Interviewer: How does a small helical binder cover a site where aromatic rings on strands lie beside charged arginines and exposed loop backbone? The target is a bacterial YdhG-like domain-containing protein, and the binder is a 66-residue minibinder.

The target sequence is: MAQNTTQPTDQPVEQFLSGVEPERRREEAWRLVALIEEVTGASPVMWGTSIVGFGHHHYRYASGREGDWMNVGFSPRKAQMSVYGIQDHPGAESLLARLGPHTTGAGCVYVKRLDAVDEGVLRELVELAFQRGDHDATA

The starting binder is: SKELMRMRMVITKAFKNDEKIYEKAVKALENGDYDEVIRIFKEAFGPSGAVFIDEFEFYLREYKAQ

Backbone model:
């Protein structure tokens, strides 16, 4: 029985972020919170133990699988920042090509240094993710 | 290797209560078909499967870097 095991929690985002190491990653996480709040007006919510998420949408696959997910989110990792929701939308590929250093994974985008990416392009990616809300249903 | 064991642990965490899906994903991992493992995560969890895919890809990159 496969289920969506990552759900919103009541843990304050500030409490989670205060424990993020190293200091540079923690500072980057707060910059992402500010950027996403400014672009979207959405407040951050913890999803599971380590994901800071913004927005909410319901998805339903042809198989009947359904659940709830964030529009945009990130998880500060030791080696890099994982950024969720900014790919797989019309127009996202061309924006990612202009973002600066990153790696596109199958489920998220990985950024090693936030100060090396183009903030304006990142804002456009976040805006696109919130306008679209595309969770692509597949069978 | 440690990385292969870690990748299997991600599969176990995701599918501990679904023996059929678990066995399919582990078989794909054992055959080196990492794209199939990722497809299974996406099919089973939709967009939220990105959480397991993120963790799986971390260990896959470490494995390939050896």
């Amino acid at each position: 029985m496969a289920q969506n095991t990552t759900q919103p929690t009541d843990q304050p985002v500030e409490q989670f972020l205060s424990g993020v190491e190293p200091e540079r990653r923690r500072e980057e996480a707060w910059r992402l919170v500010a950027l996403i709040e400014e672009v979207t007006g959405a407040s951050p919510v913890m999803w599971g133990t380590s994901i800071v998420g913004f927005g909410h949408h319901h998805y339903r696959y042809a198989s009947g699988r359904e659940g709830d997910w964030m529009n945009v989110g990130f998880s500060p990792r030791k080696a890099q920042m994982s950024v969720y929701g900014i790919q797989d939308h019309p127009g996202a590929e061309s924006l990612l090509a202009r973002l600066g250093p990153h790696t596109t994974g199958a489920g998220c985008v990985y950024v090693k240094r936030l100060d090396a990416v183009d903030e304006g392009v990142l804002r456009e990616l976040v805006e696109l993710a919130f306008q679209r809300g595309d969770h692509d249903a597949t069978a | 290797s440690k990385e292969l064991m870690r990748m299997r642990m991600v599969i176990t965490k995701a599918f501990k209560n679904d023996e059929k899906i678990y066995e399919k994903a582990v078989k794909a991992l054992e055959n080196g078909d990492y794209d199939e493992v990722i497809r299974i995560f996406k099919e089973a969890f939709g967009p939220s499967g990105a959480v397991f895919i993120d963790e799986f890809e971390f260990y896959l990159r470490e494995y390939k870097a050896q």

Designer: It has to bury nonpolar surface while giving partners to the polar groups it takes away from water. Every structure and outcome here is computed rather than measured, with binding predicted from a model's assessment of the interface.

Interviewer: The first step is G46->I. This glycine, in a binder loop, only grazes the target's Y59 and Y61. What happens?

Designer: The change is predicted to be harmful, so the starting design remains the running best. The variant cannot be placed on the target with confidence. Glycine allows backbone angles that other residues resist, and this loop may need them.

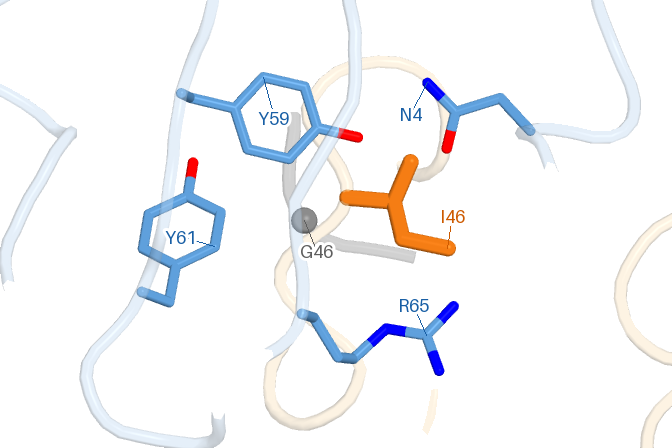
The binder's G46->I near target N4, Y59, Y61 and R65, with the old side chain gray, the new one orange and target residues blue. The close-ups each come from a single predicted structure, whose polar contacts are dashed; the text follows the consensus of the predictions, so the two can differ.

Interviewer: What about F15->Y with K42->G? F15, in binder helix 1, rests against target A2. K42, in helix 3, lies against target A106 and hydrogen-bonds to its backbone.

Designer: The calculation disfavors the pair, and it is dropped. No reliable binding arrangement emerges. Glycine cannot supply lysine's side-chain hydrogen bond and may loosen the helix, but the tyrosine could also be responsible.

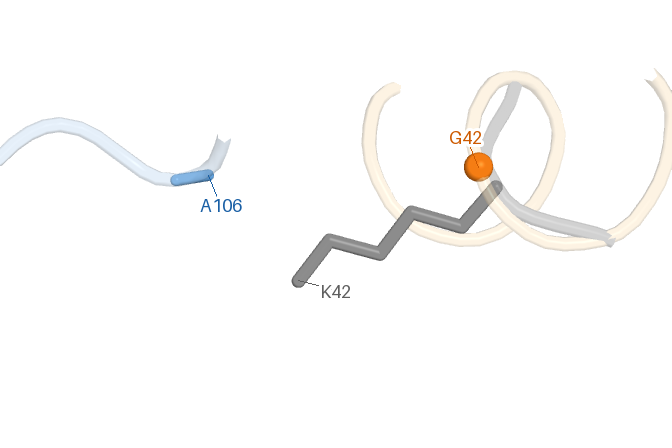
The binder's K42->G beside target A106, with the variant laid onto the earlier design's pose.

Interviewer: E55->D shortens an acid in binder helix 4 that has no steady contact with the target. How does it fare?

Designer: The modelled interaction gets stronger, and this becomes the running best. D55 forms a salt bridge with target R77, perhaps because the shorter side chain holds its charge in a more suitable place. Elsewhere, binder K13 gains a backbone hydrogen bond to target N4, while binder F45 leaves target Q3.

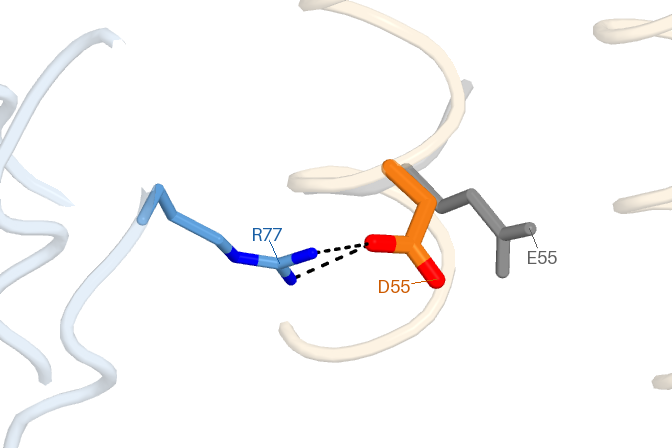
The binder's E55->D with target R77.

Interviewer: The next step pairs G46->I with S48->A. G46 now brushes target Y61 and R65, and S48, early in helix 4, sits against target W69.

Designer: That is predicted to be very damaging and is set aside. There is no trustworthy pose to inspect. The isoleucine is a suspect, being disfavored alone in the starting design, but the alanine's share cannot be separated out.

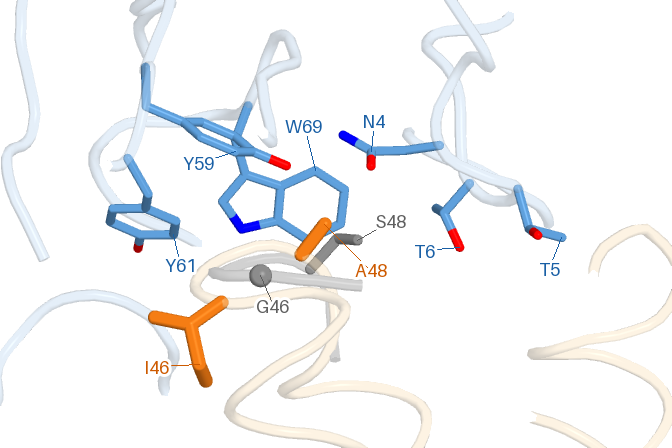
The binder's S48->A and G46->I among target N4, T5, T6, Y59, Y61 and W69.

Interviewer: And F58->T, where the ring on binder helix 4 just reaches target A79?

Designer: It is predicted to be neutral, and the running best keeps F58. The threonine skims target Q80. A hydrogen bond to target N4 passes from binder K13 to binder S48, and binder D54 stops packing against target Y84. The ring seems to add little at this edge.

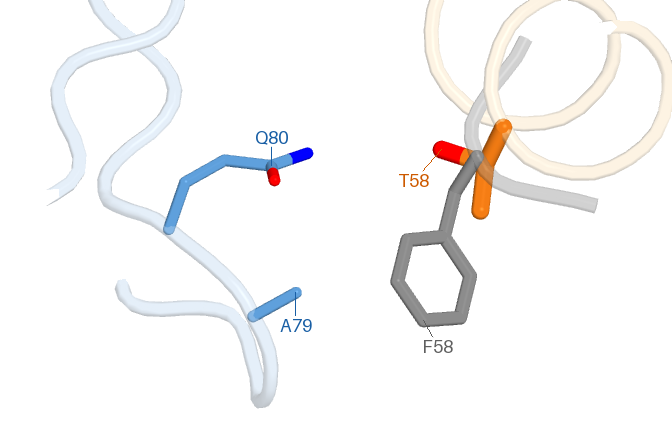
The binder's F58->T near target A79 and Q80.

Interviewer: Suppose A14->Y comes with F58->D. The backbone of A14, in helix 1, hydrogen-bonds to target N4, and F58 has its glancing contact with target A79.

Designer: Together they are predicted to be deleterious, and neither is kept. D58 makes a salt bridge with target R77, and binder S48 and D54 gain hydrogen bonds to target T6 and Y110, respectively. However, Y14 finds no steady partner, and binder K13, A50 and V51 lose their respective contacts with target N4, G107 and W69. The polar gains may not repay the lost packing, though either change could be the cause.

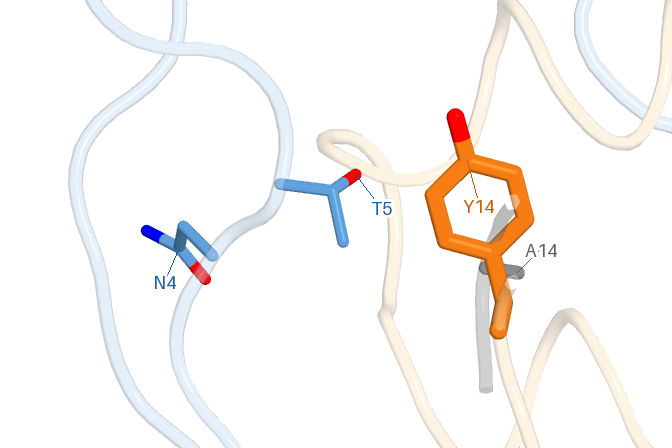
The binder's A14->Y near target N4 and T5.

Interviewer: What does G46->L do, given that glycine's light contact with target Y61 and R65?

Designer: The modelled interaction gets much weaker, so glycine stays. The L46 backbone hydrogen-bonds to target Y61 and R65, and binder S48 gains bonds to target T6 and Y59. But binder I38, A50 and V51 come away from target A106, G107 and I51, respectively. With isoleucine also disfavored, I infer that bulk in this loop disturbs the seating of the neighboring helices.

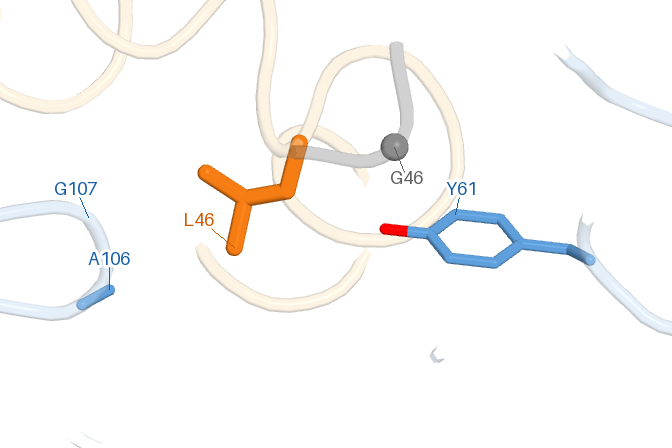
The binder's G46->L with target Y61, A106 and G107.

Interviewer: S48->R replaces the serine lying against target W69 with a long, charged side chain. What is the prediction?

Designer: It is disfavored by the calculation and is not carried forward. R48 touches target T5 and W69 and hydrogen-bonds to the backbone of target T6 and D68, while binder K13 loses its bond to target N4. Those contacts do not readily explain the result.

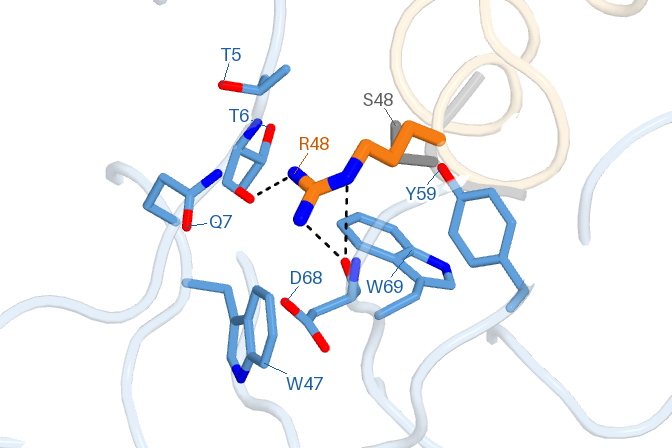
The binder's S48->R among target T5, T6, Q7, W47, Y59, D68 and W69.

Interviewer: How about F52->A? This phenylalanine in binder helix 4 has only a faint contact with target N4.

Designer: The change is predicted to be highly deleterious, and F52 is retained. The variant has no dependable placement on the target. So faint a contact hardly accounts for that, and the ring may instead support the binder's own fold.

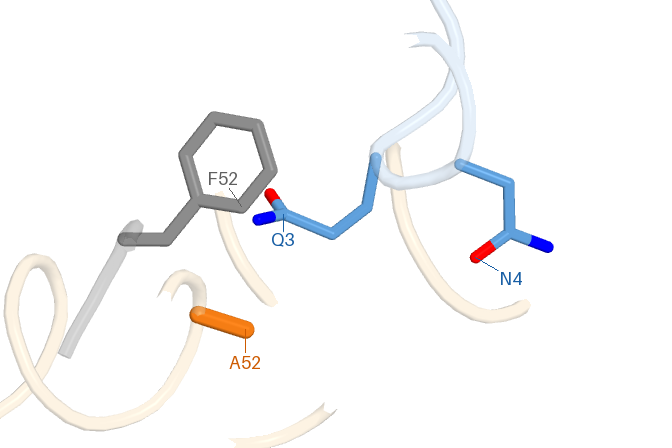
The binder's F52->A near target Q3 and N4.

Interviewer: Then comes D54->P, in helix 4. The aspartate forms a salt bridge with target R77, hydrogen-bonds to target S82 and Y84, and presses against target Y84 and C108.

Designer: It is predicted to be tolerated, with about the same result, so the running best keeps D54. The proline nestles against target R77, S82, C108 and Y110, and the backbone of binder A50 bonds to target R77 and Y84. Binder S48 trades target W69 for a bond to T6, while binder K13 and I38 lose target N4 and A106. The new contacts may offset both the missing acid and proline's usual strain on a helix.

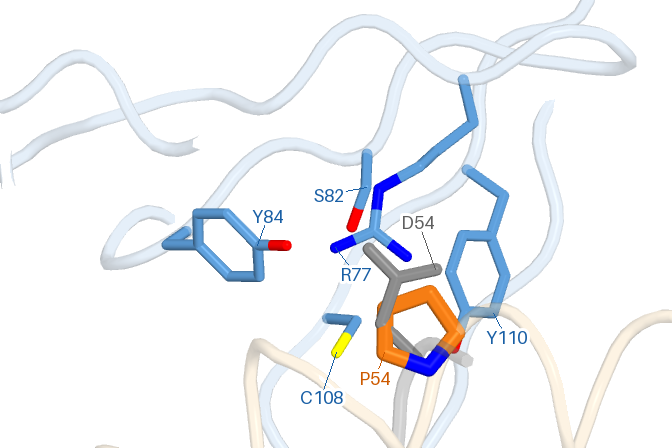
The binder's D54->P among target R77, S82, Y84, C108 and Y110.

Interviewer: What of S48->P with R61->A? S48 leans on target W69, while binder R61, further along helix 4, hydrogen-bonds to target Q80 and lies against target Y110.

Designer: The pair is predicted to be beneficial, and both enter the running best. P48 fits against target N4, Y59 and W69, whereas A61 has no lasting contact. Binder F45 regains target Q3, and binder K13 loses its bond to target N4. Proline suits a helix's first turn and offers a nonpolar ring to the aromatics, which is a plausible reason, but neither change is seen alone.

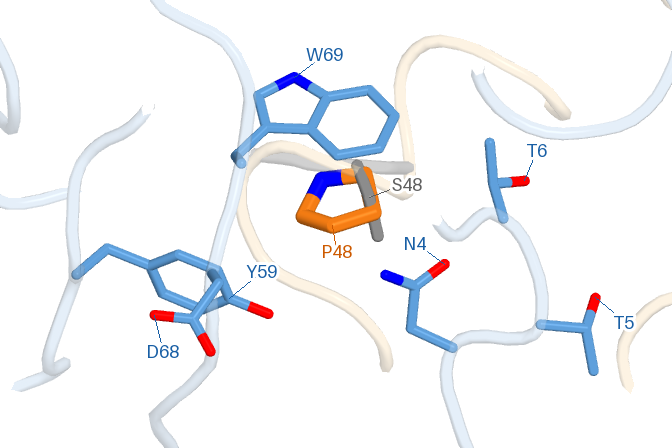
The binder's S48->P among target N4, T5, T6, Y59, D68 and W69.

Interviewer: Take I21->W with E57->S. I21, in helix 2, scarcely meets target A2. E57, in helix 4, lies along target G105, A106 and Y110, hydrogen-bonding to Y110 and the A106 backbone.

Designer: The calculation strongly disfavors this step, and both changes are discarded. The bound arrangement is too uncertain to describe. Serine is probably too short to span glutamate's partners, and tryptophan may crowd the binder's fold. Either could explain it.

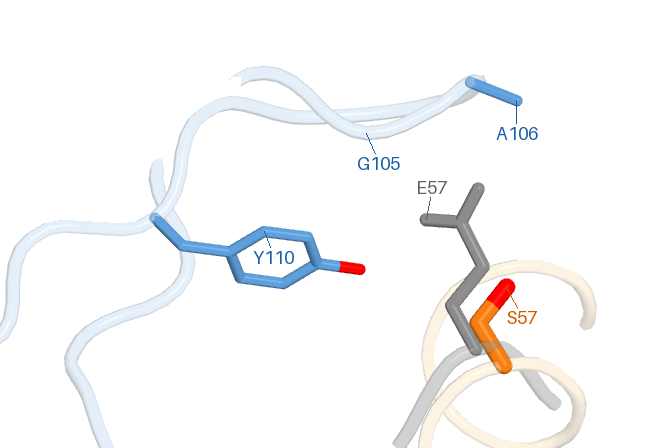
The binder's E57->S with target G105, A106 and Y110.

Interviewer: And F15->N on its own, replacing the ring that rests on target A2?

Designer: That is predicted to be very harmful, so F15 stays. N15 makes no consistent target contact, and binder F45 loses target Q3. These are modest losses for so large an effect, which suggests that the ring also helps hold the binder's helices together.

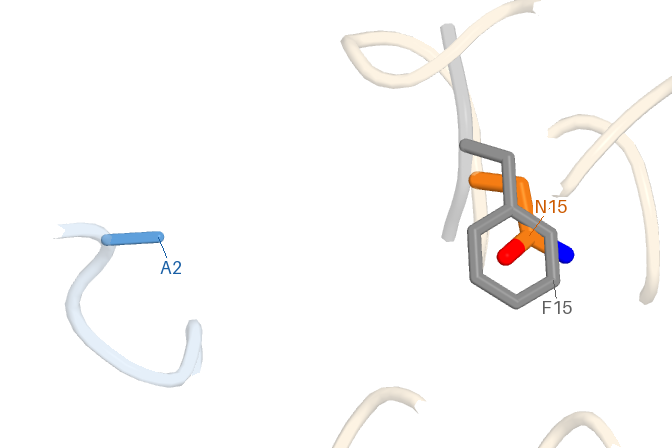
The binder's F15->N beside target A2.

Interviewer: G49->A adds a methyl group in binder helix 4, where the glycine has no regular contact with the target. What follows?

Designer: It is predicted to be advantageous and joins the running best. A49 has no steady target partner either, and binder F45 loses target Q3, so the contacts do not explain the gain. Alanine favors helices more than glycine does and may steady the main binding helix.

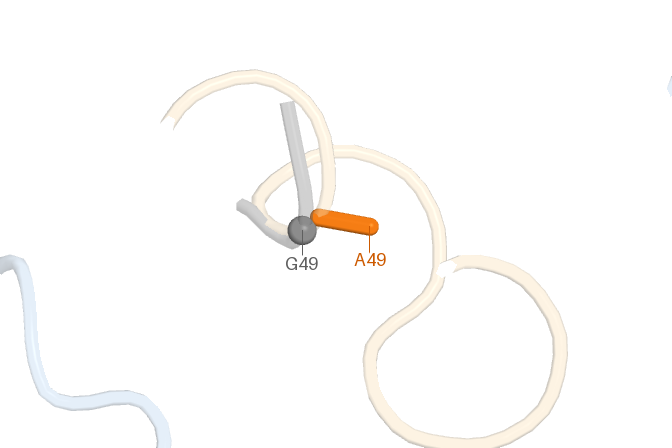
The binder's G49->A, with no target residue close enough to be drawn.

Interviewer: How do I21->L and F58->T fare together? I21 now has no stable target contact, and F58 still grazes target A79.

Designer: They are predicted to be harmless but bring no clear gain, and the running best stands. Neither new residue holds a target contact, though binder F45 picks up target A2. Both positions seem peripheral to the interface.

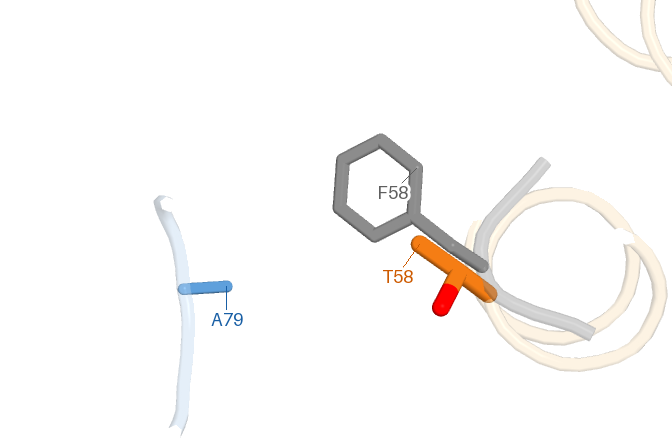
The binder's F58->T near target A79.

Interviewer: What about D35->K, reversing a charge in binder helix 3 that has no steady target partner?

Designer: The modelled interaction is essentially unchanged, and D35 is kept. The lysine finds no lasting partner either, so charge here probably matters little to the target.

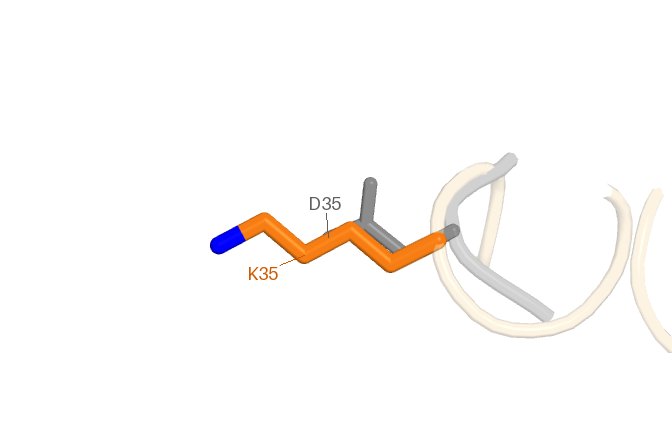
The binder's D35->K, with no target residue near enough to be shown.

Interviewer: Which design is best overall?

Designer: The one carrying E55->D, S48->P, R61->A and G49->A. The calculation favors it far above the start, and its interface is predicted with confidence.

Its sequence is: SKELMRMRMVITKAFKNDEKIYEKAVKALENGDYDEVIRIFKEAFGPPAAVFIDDFEFYLAEYKAQ

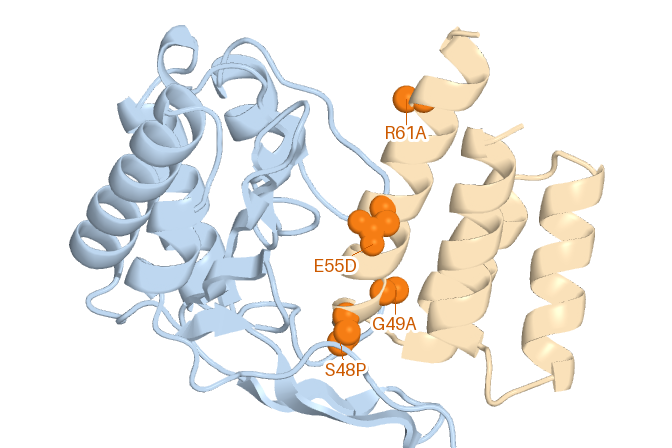
The whole final complex, with the target pale blue, the binder pale orange and side chains that differ from the start as orange spheres.

Interviewer: So what does this target want from a binder?

Designer: The predictions favor a helix 4 that begins with compact nonpolar side chains. Binder P47 and P48 cover target Y59 and W69, binder A50 meets target Y84 and G107, and binder V51 meets target I51 and W69.

Further along, they favor acids. Binder D54 and D55 pair with target R77, although proline is tolerated at 54, and binder E57 bonds to target Y110 and the A106 backbone. From helix 3, binder I38 and K42 close around target A106, and the backbone of binder A44 bonds to target R65.

Behind that surface, the predictions favor glycine at binder position 46, alanine at 49 and phenylalanine at 15 and 52, probably to preserve the binder's shape. They disfavor bulk at 46, arginine at 48, and extra polar contacts that come at the expense of the central packing.